Q: Which surface of the target, a YciI family protein from Brucellaceae, does this antibody Fv cover?

Target: MIAFRFAVSDPRRTRARAQLHDAHKKHIADAPFEVLMSGPAFQEGSDATTAALLIANVATLAELDSFNLTDPYVKSGVYIKTWILEWKNSEILRII

Starting design: VH: EVQLVESGGGLIQPGGSLRLSCAASGFTFSDYDMSWVRQAPGKGLEWVSVIYDEGSTYYADSVKGRFTISRDNSKNTLYLQMSSLRAEDTAVYYCARYFKIGADYWGQGTMVTVSS VL: DIQMTQSPFTLSASVGDRVTITCRASQSIFILLNWYQQKPGKAPKLLIYAADDLHSGVPSRFSGSESGTDFTLTISSLQPEDFATYYCQQGVSHEATFGQGTKVEIK

A model of the two together, with the target as the first chain:
């Protein structure tokens, strides 16, 4: 199934985010499932990361939840709140 | 059990100096951001200062240049060095631990009275 | 500078009433808002984290919601222990400013 983790970032923890960046990227690279996309999200006009989205092909939502609970950014509080939902494509989009 | 115990409050004359301490226990102190929040008698909460787990510090404009926040992780202690004290600094001073963006544990406060 | 404006400043209510308190941010803060409860002579307690997450041990009669820059704390059925002052706080800037407070009093 395709699922996503949406994470809200602490905008004040830029130093902690930078210090843990390599550990966070390794955690994504070591995921026990296929990560399709991952990246930061921003409010319009903001230089500070507001959120992050990870999209993955997982067997169950519990698999993504376990991955999320051990994410260095979740454990450290760089991510303050996360949502995990299955995403079902109702429209097939043209890929370029 | 998470505990925060403030001390060092008292009566001081305007222009004086005072150092507040907050003894922390029941958690890994070095992993958490710590803050001072004050409350004047009969008034609301006013954020004073924060020190992040990595050591960076920020202050309210009303105290900037007069107050210094610091921490000693080997003693599990947060400090607030106050100087050039004014009558408007009269308040209960709370020590608070941040859980991410929210202050989830607070001390019971220490009273600072600035009066002649 | 992010300013937090609470309303009302004082609210009189009876046990069992539904109580609504509003906090408005002077600019967008996304969901980065907390609610605290403070009883006379006591330290504040965290009630709600990141707009709508109940802190551990907080009764389910408390809830939070947001619409744009307006944030609402709701107590679905007021209990005797809920007569207190409530504060919002933004978590976006290093200056973690509080609202002025809303005192909930017995009618």
């Amino acid at each position: 199934m395709i699922a996503f983790r949406f994470a809200v970032s602490d905008p004040r923890r830029t130093r902690a985010r930078a210090q843990l960046h390599d550990a966070h990227k390794k955690h994504i690279a070591d995921a026990p499932f296929e990560v399709l996309m991952s990246g930061p999200a921003f409010q319009e006009g903001s230089d500070a990361t507001t959120a992050a989205l990870l999209i993955a092909n997982v067997a169950t939502l519990a698999e993504l939840d376990s991955f999320n609970l051990t994410d260095p950014y979740v454990k450290s509080g760089v991510y303050i709140k996360t949502w995990i939902l299955e995403w079902k494509n109702s429209e097939i989009l043209r890929i370029i | 059990e998470v505990q925060l115990v403030e001390s060092g409050g008292g009566l001081i004359q305007p222009g004086g100096s005072l150092r507040l301490s907050c003894a922390a226990s029941g958690f890994t102190f070095s992993d958490y951001d710590m803050s001072w929040v004050r409350q004047a008698p009969g008034k609301g909460l006013e954020w004073v200062s924060v020190i992040y787990d990595e050591g960076s510090t920020y202050y309210a404009d009303s105290v900037k240049g007069r107050f210094t926040i610091s921490r000693d992780n080997s003693k599990n202690t947060l400090y607030l060095q106050m100087s050039s004290l004014r009558a408007e600094d009269t308040a209960v001073y709370y020590c608070a631990r941040y859980f991410k963006i929210g202050a989830d544990y607070w001390g019971q406060g220490t009273m600072v009275t600035v009066s002649s | 500078d992010i300013q937090m404006t609470q309303s009302p400043f004082t609210l009189s209510a009876s046990v069992g009433d539904r109580v609504t308190i509003t906090c408005r941010a002077s600019q967008s803060i996304f969901i980065l808002l907390n609610w605290y409860q403070q009883k006379p002579g006591k330290a504040p307690k965290l009630l709600i984290y990141a707009a709508d997450d109940l802190h551990s041990g907080v009764p389910s009669r408390f809830s939070g919601s947001e619409s744009g820059t307006d944030f609402t704390l709701t107590i679905s059925s007021l209990q005797p222990e809920d007569f207190a002052t409530y504060y919002c706080q933004q978590g976006v800037s290093h200056e973690a400013t509080f609202g002025q407070g809303t005192k909930v009093e017995i009618k």

A: It covers an arginine-rich stretch from Asp10 to Arg15, and the nearby strand residues Val8, Ile80 and Lys81. Binder residues carry H: or L: for the heavy or light chain, target residues have no prefix, and numbering is sequential along each chain. All structures and outcomes here are computed predictions, not measurements.

Q: What does tryptophan in place of H:Tyr98 do in the first round?

A: Predicted binding is essentially unchanged. The larger ring rests against Arg12, which tyrosine only grazes, but H:Asp53 loses its salt bridge to Arg13. The starting sequence remains the working design.

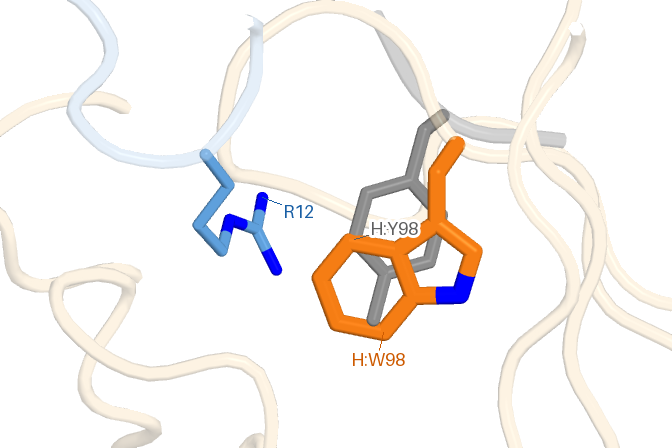
Tryptophan in place of H:Tyr98 beside Arg12, with the old side chain gray, the new one orange and the target blue. Here and below, any dashes link polar atoms that lie close in one sampled model; only those that persist from model to model count as bonds in the text.

Q: What about proline in place of L:Tyr49, with glutamate in place of L:His94?

A: The pair scores below the working design and is dropped. Neither residue at framework position L:49 steadily touches the target. Glutamate gives up most of histidine's contact with Arg12, and the salt bridge from L:Asp53 to Lys81 disappears. Either mutation could be responsible.

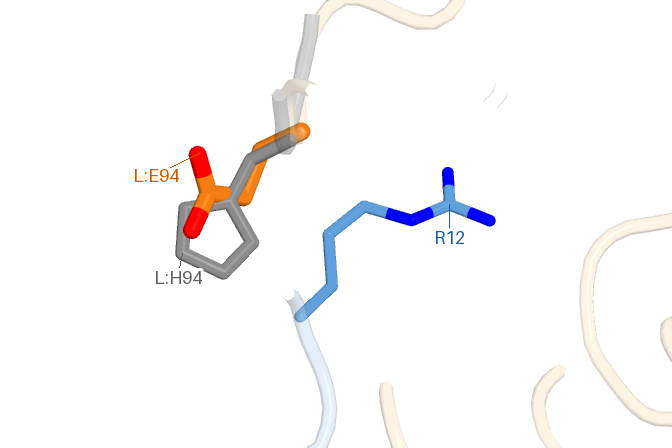
Glutamate in place of L:His94, near target Arg12.

Q: And leucine in place of L:Val92?

A: It scores about level, so valine stays. Leucine reaches Pro11 more fully, but H:Lys100 loses its hydrogen bond to the Ile80 backbone and L:Leu32 no longer rests on Ile80, which may cancel the gain.

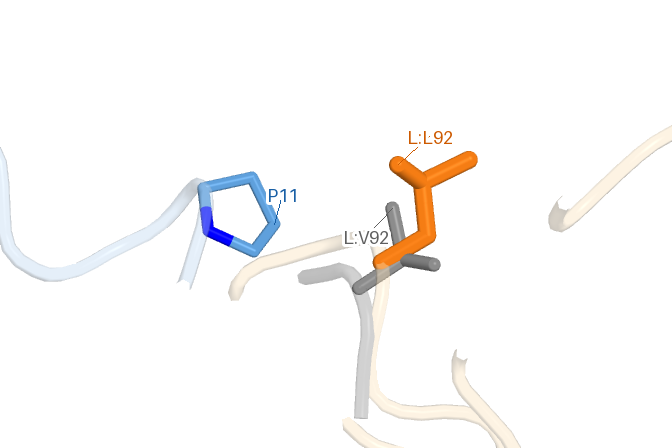
Leucine in place of L:Val92, beside target Pro11.

Q: How does tyrosine in place of L:Ser93 fare alongside glutamate in place of L:His94?

A: Predicted binding is reduced, and neither is kept. The original serine brushes Arg12 and the histidine lies against it. The mutant cannot be placed reliably on the target, so its contacts offer no explanation.

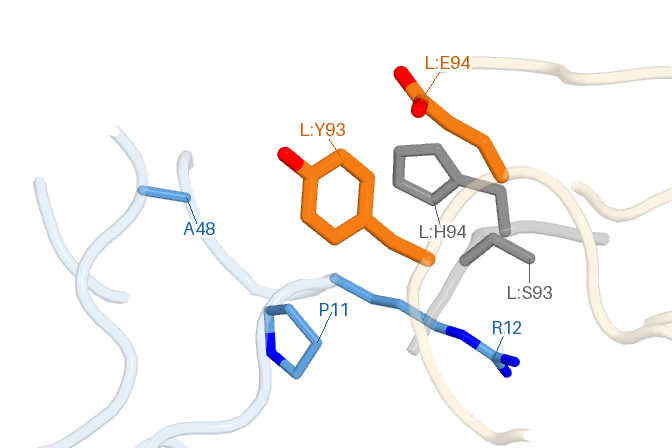
Tyrosine in place of L:Ser93 and glutamate in place of L:His94, with target Pro11, Arg12 and Ala48.

Q: What happens with serine in place of H:Ile101?

A: Predicted binding is improved, and this becomes the working design. Isoleucine lies against Asp10, Arg12 and Ile80. Serine keeps the Ile80 contact and hydrogen-bonds to Arg12 through its own backbone. Elsewhere, H:Phe99 settles against Ser76 and Gly77, and L:Ile31 against Lys81, although hydrogen bonds from H:Lys100 to Ile80 and L:Ser28 to Gln43 are lost. A small polar residue may fit these charged neighbors more comfortably.

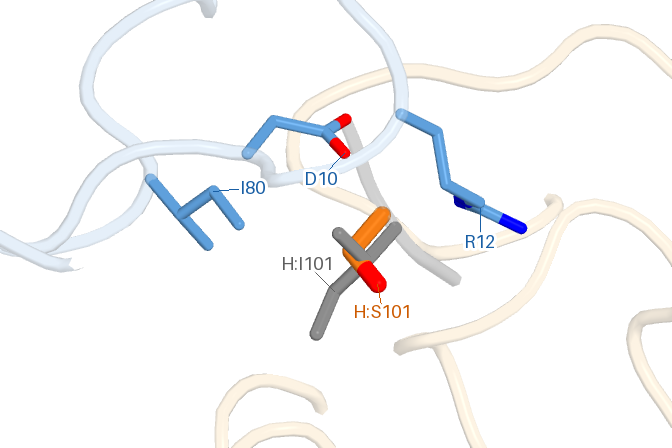
Serine in place of H:Ile101, among target Asp10, Arg12 and Ile80.

Q: What about arginine in place of H:Ser56?

A: It is expected to make little difference and is set aside. Serine hardly reaches Arg15, whereas arginine lies against it and hydrogen-bonds to the Arg12 backbone. Bringing a positive charge so close to Arg15 may offset those gains.

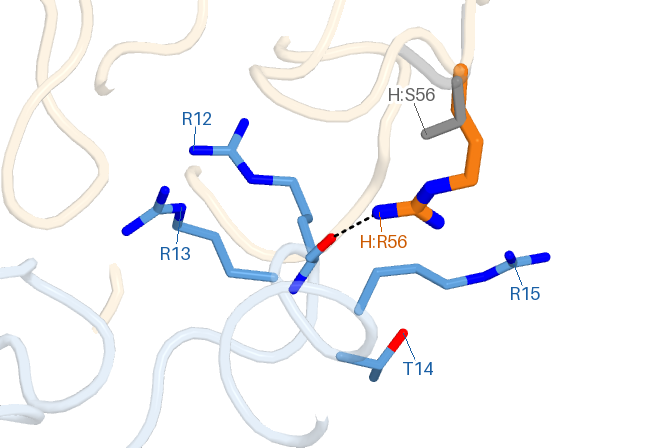
Arginine in place of H:Ser56, beside target Arg12 through Arg15.

Q: And asparagine in place of H:Asp53?

A: This scores above the working design and is carried forward. The salt bridge to Arg13 becomes a hydrogen bond, while H:Tyr52 gains contact with Arg13 and H:Ser56 with Arg15. Closer packing of this loop may outweigh the lost charge pairing, along with the contacts that H:Phe99 loses at Ser76 and L:Ile31 at Lys81.

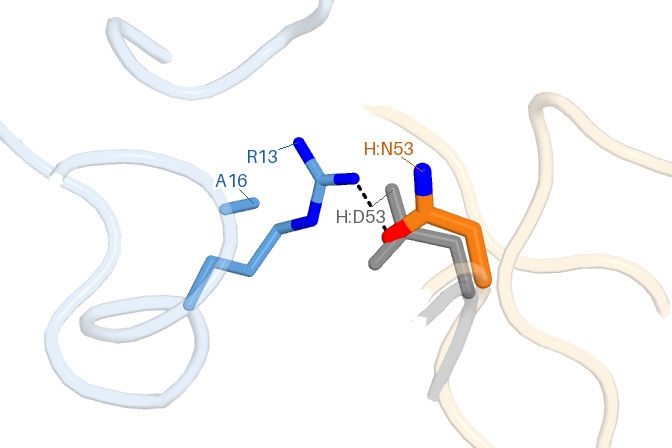
Asparagine in place of H:Asp53, with target Arg13 and Ala16.

Q: What comes of aspartate in place of H:Glu54, plus threonine in place of L:Glu95?

A: Together they are expected to hurt, and both are discarded. Either acid at H:54 touches Arg15, and neither residue at L:95 has a steady target partner. H:Asn53 loses its hydrogen bond to Arg13, a possible cause that cannot be assigned to one mutation.

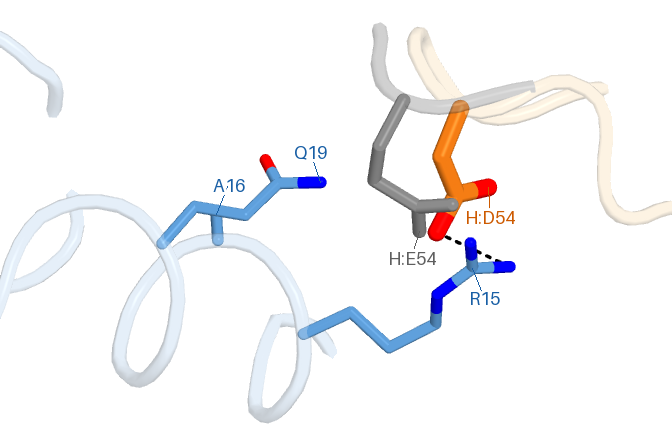
Aspartate in place of H:Glu54, near target Arg15, Ala16 and Gln19.

Q: How about leucine in place of H:Phe99, with phenylalanine in place of L:Gly91?

A: Predicted binding is greatly reduced, so the working design stands. Leucine loses the contact with Gly77. The new ring at L:91 presses against Arg12 and Ile80, but glycine's backbone hydrogen bond to Arg12 is gone, as are the bonds from H:Ser101 to Arg12 and H:Asn53 to Arg13. A new backbone bond from H:Lys100 to Arg13 apparently cannot compensate. Crowding around Arg12 is plausible, though neither mutation is tested alone.

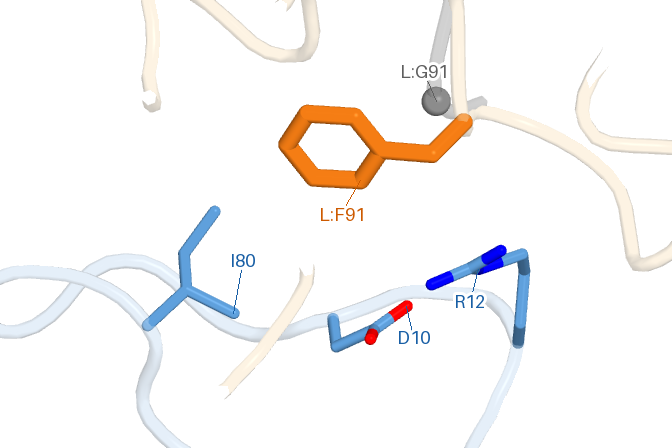
Phenylalanine in place of L:Gly91, among target Asp10, Arg12 and Ile80.

Q: What of tyrosine in place of L:Phe30 and lysine in place of L:Asp53?

A: They score far below the working design and are dropped. Beforehand, the phenylalanine touches Val8 and Thr50, and the aspartate pairs with Lys81. A lysine there might repel Lys81, but the modelled complex is too uncertain to show the new contacts.

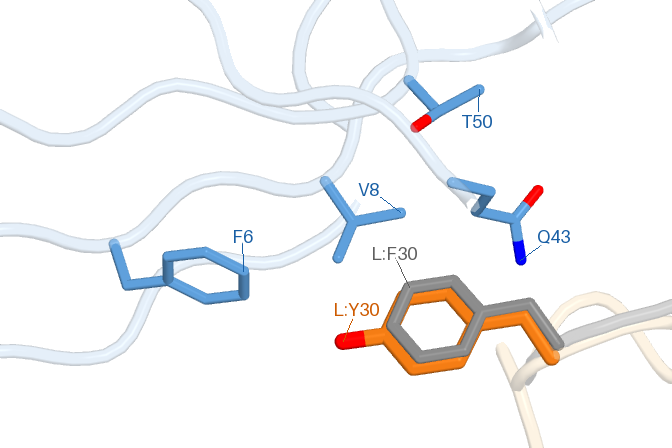
Tyrosine in place of L:Phe30, with target Phe6, Val8, Gln43 and Thr50.

Q: What if a round combines arginine in place of H:Ser56 with asparagine in place of H:Ser101?

A: The combination is expected to help, and both enter the working design. Asparagine keeps serine's Ile80 contact and backbone bond to Arg12, and also touches and hydrogen-bonds to Asp10. Arginine again bonds to the Arg12 backbone while lying against the like-charged Arg15. Arg13 loses contact with H:Tyr52 but gains packing from H:Asp33 and a bond to the H:Asp31 backbone. Arginine's earlier neutral result points toward asparagine as the contributor, but that comparison lacks H:Asn53, so the credit is uncertain.

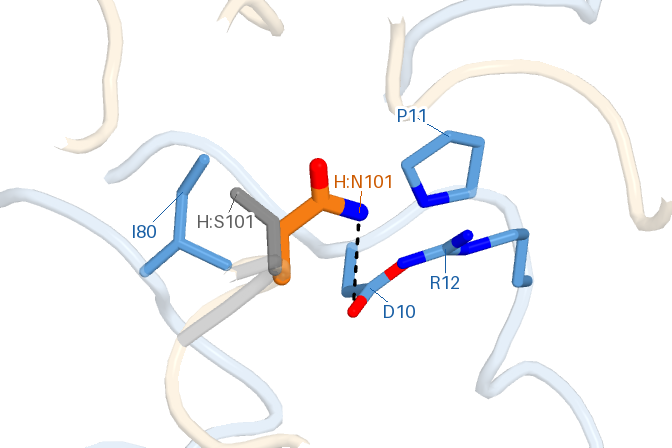
Asparagine in place of H:Ser101, among target Asp10, Pro11, Arg12 and Ile80.

Q: What does serine in place of L:Val92 do?

A: It leaves predicted binding about unchanged and is not adopted. Both side chains merely skim Pro11 and Arg12, so there seems little to gain or lose.

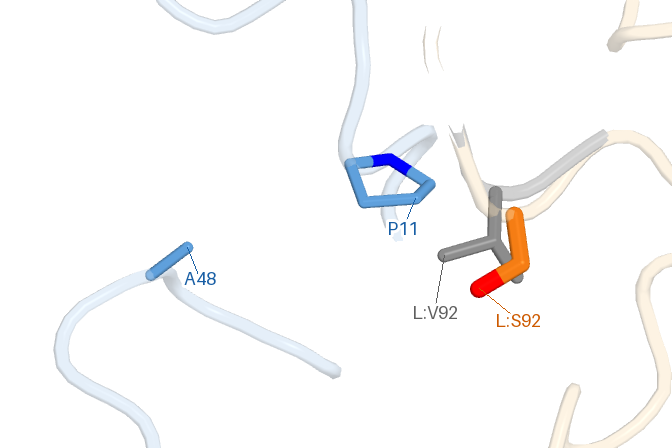
Serine in place of L:Val92, near target Pro11 and Ala48.

Q: And tryptophan in place of L:Asp53?

A: That is expected to hurt, so aspartate stays. Tryptophan still lies against Lys81 but cannot form the salt bridge, suggesting that packing alone does not replace the negative charge here.

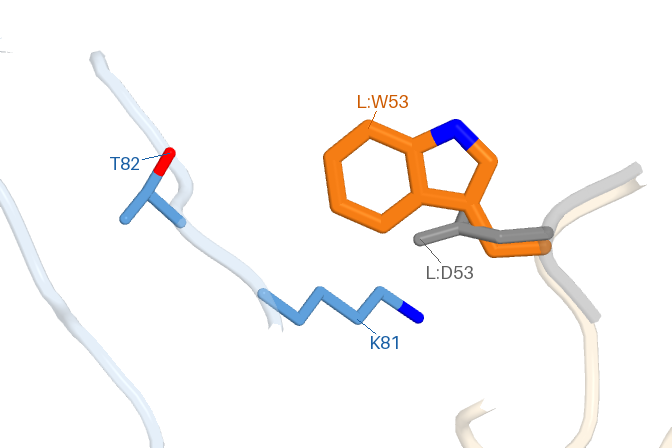
Tryptophan in place of L:Asp53, beside target Lys81 and Thr82.

Q: How do leucine in place of L:Ile31 and serine in place of L:Val92 fare?

A: They score about even with the working design, which is retained. Leucine keeps the contacts with Val8 and Lys81 and adds Trp83, without evident benefit. Serine, like valine, only brushes Pro11 and Arg12.

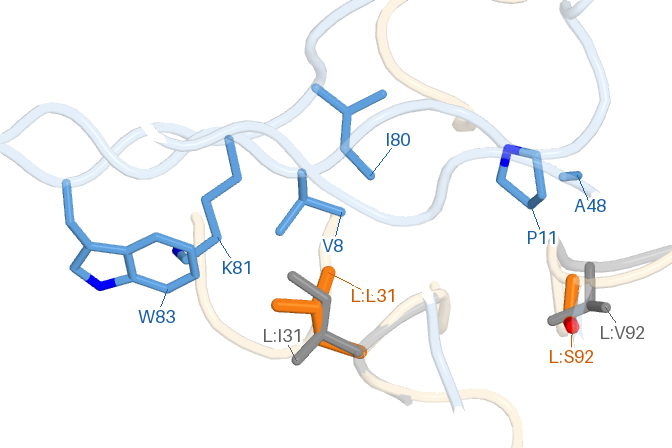
Leucine in place of L:Ile31 and serine in place of L:Val92, with target Val8, Pro11, Lys81 and Trp83.

Q: What about threonine in place of H:Asp33, with tyrosine in place of L:Asp53?

A: Predicted binding is sharply reduced, and neither is carried forward. The original aspartates form salt bridges with Arg13 and Lys81, respectively, which neutral replacements cannot make. That is a likely cause, though there is no dependable mutant structure to inspect.

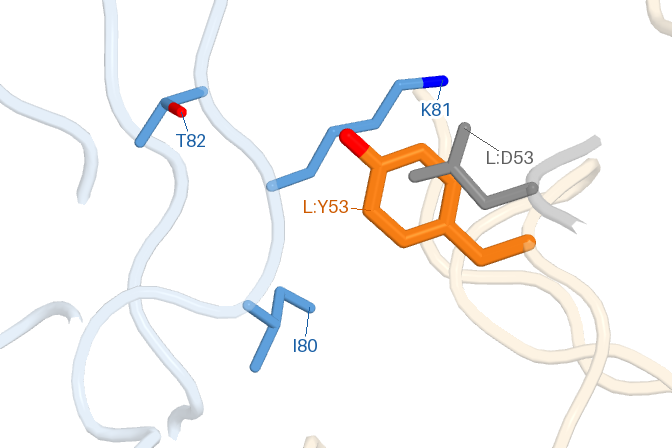
Tyrosine in place of L:Asp53, near target Ile80, Lys81 and Thr82.

Q: And histidine in place of H:Tyr98, with methionine in place of L:Phe30?

A: This pair scores below the working design and is left out. Histidine grazes Arg12 much as tyrosine does. Methionine keeps phenylalanine's current contact with Gln43 but loses Val8, which may explain the decline, although the two effects are not separated.

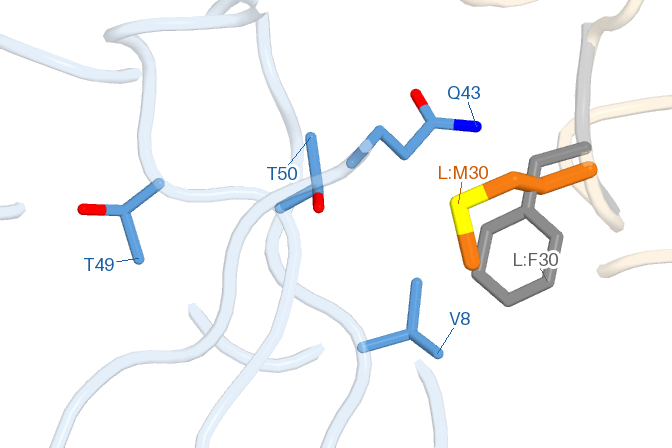
Methionine in place of L:Phe30, with target Val8, Gln43, Thr49 and Thr50.

Q: Which design comes out best overall?

A: The one with asparagine in place of H:Asp53, arginine in place of H:Ser56 and asparagine in place of H:Ile101, and the original light chain. It scores far above the start, with a confidently predicted interface.

Final design: VH: EVQLVESGGGLIQPGGSLRLSCAASGFTFSDYDMSWVRQAPGKGLEWVSVIYNEGRTYYADSVKGRFTISRDNSKNTLYLQMSSLRAEDTAVYYCARYFKNGADYWGQGTMVTVSS VL: DIQMTQSPFTLSASVGDRVTITCRASQSIFILLNWYQQKPGKAPKLLIYAADDLHSGVPSRFSGSESGTDFTLTISSLQPEDFATYYCQQGVSHEATFGQGTKVEIK

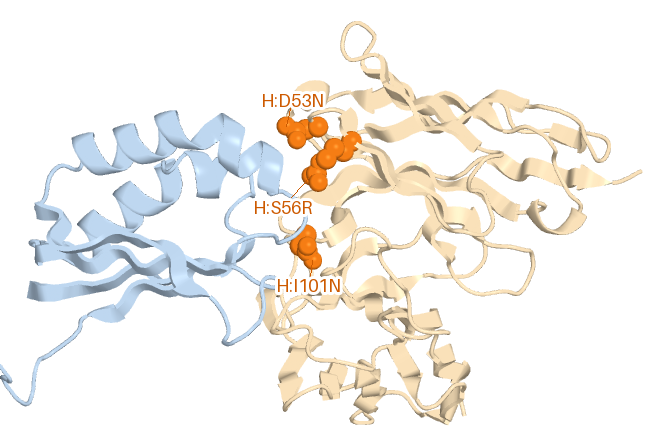
The whole final complex, with the target pale blue, the binder pale orange and side chains that differ from the start as orange spheres.

Q: What does this target want from a binder?

A: The predictions favor acids facing its positive charges: H:Asp33 at Arg13, H:Glu54 at Arg15, and L:Asp52 and L:Asp53 at Lys81, with the most direct evidence for L:Asp53. Yet a salt bridge is not always best, since neutral asparagine is preferred at H:53, even though its own bond to Arg13 is absent from the final model.

Around Asp10 and Arg12, they favor a compact polar residue at H:101 and backbone hydrogen bonds from there and from L:Gly91. Aromatic and aliphatic side chains complete the interface: H:Tyr52 on Arg12, H:Phe99 on Ser76 and Gly77, L:Phe30 and L:Ile31 on Val8, and L:Leu32 on Pro11. Position L:92 tolerates valine, leucine or serine, and extra packing alone does not assure a gain.

The predictions argue against removing the acid at L:53. Less certainly, because the evidence comes from paired mutations, they also disfavor bulk at L:91, glutamate at L:94, and replacing H:Asp33, H:Phe99 or L:Phe30.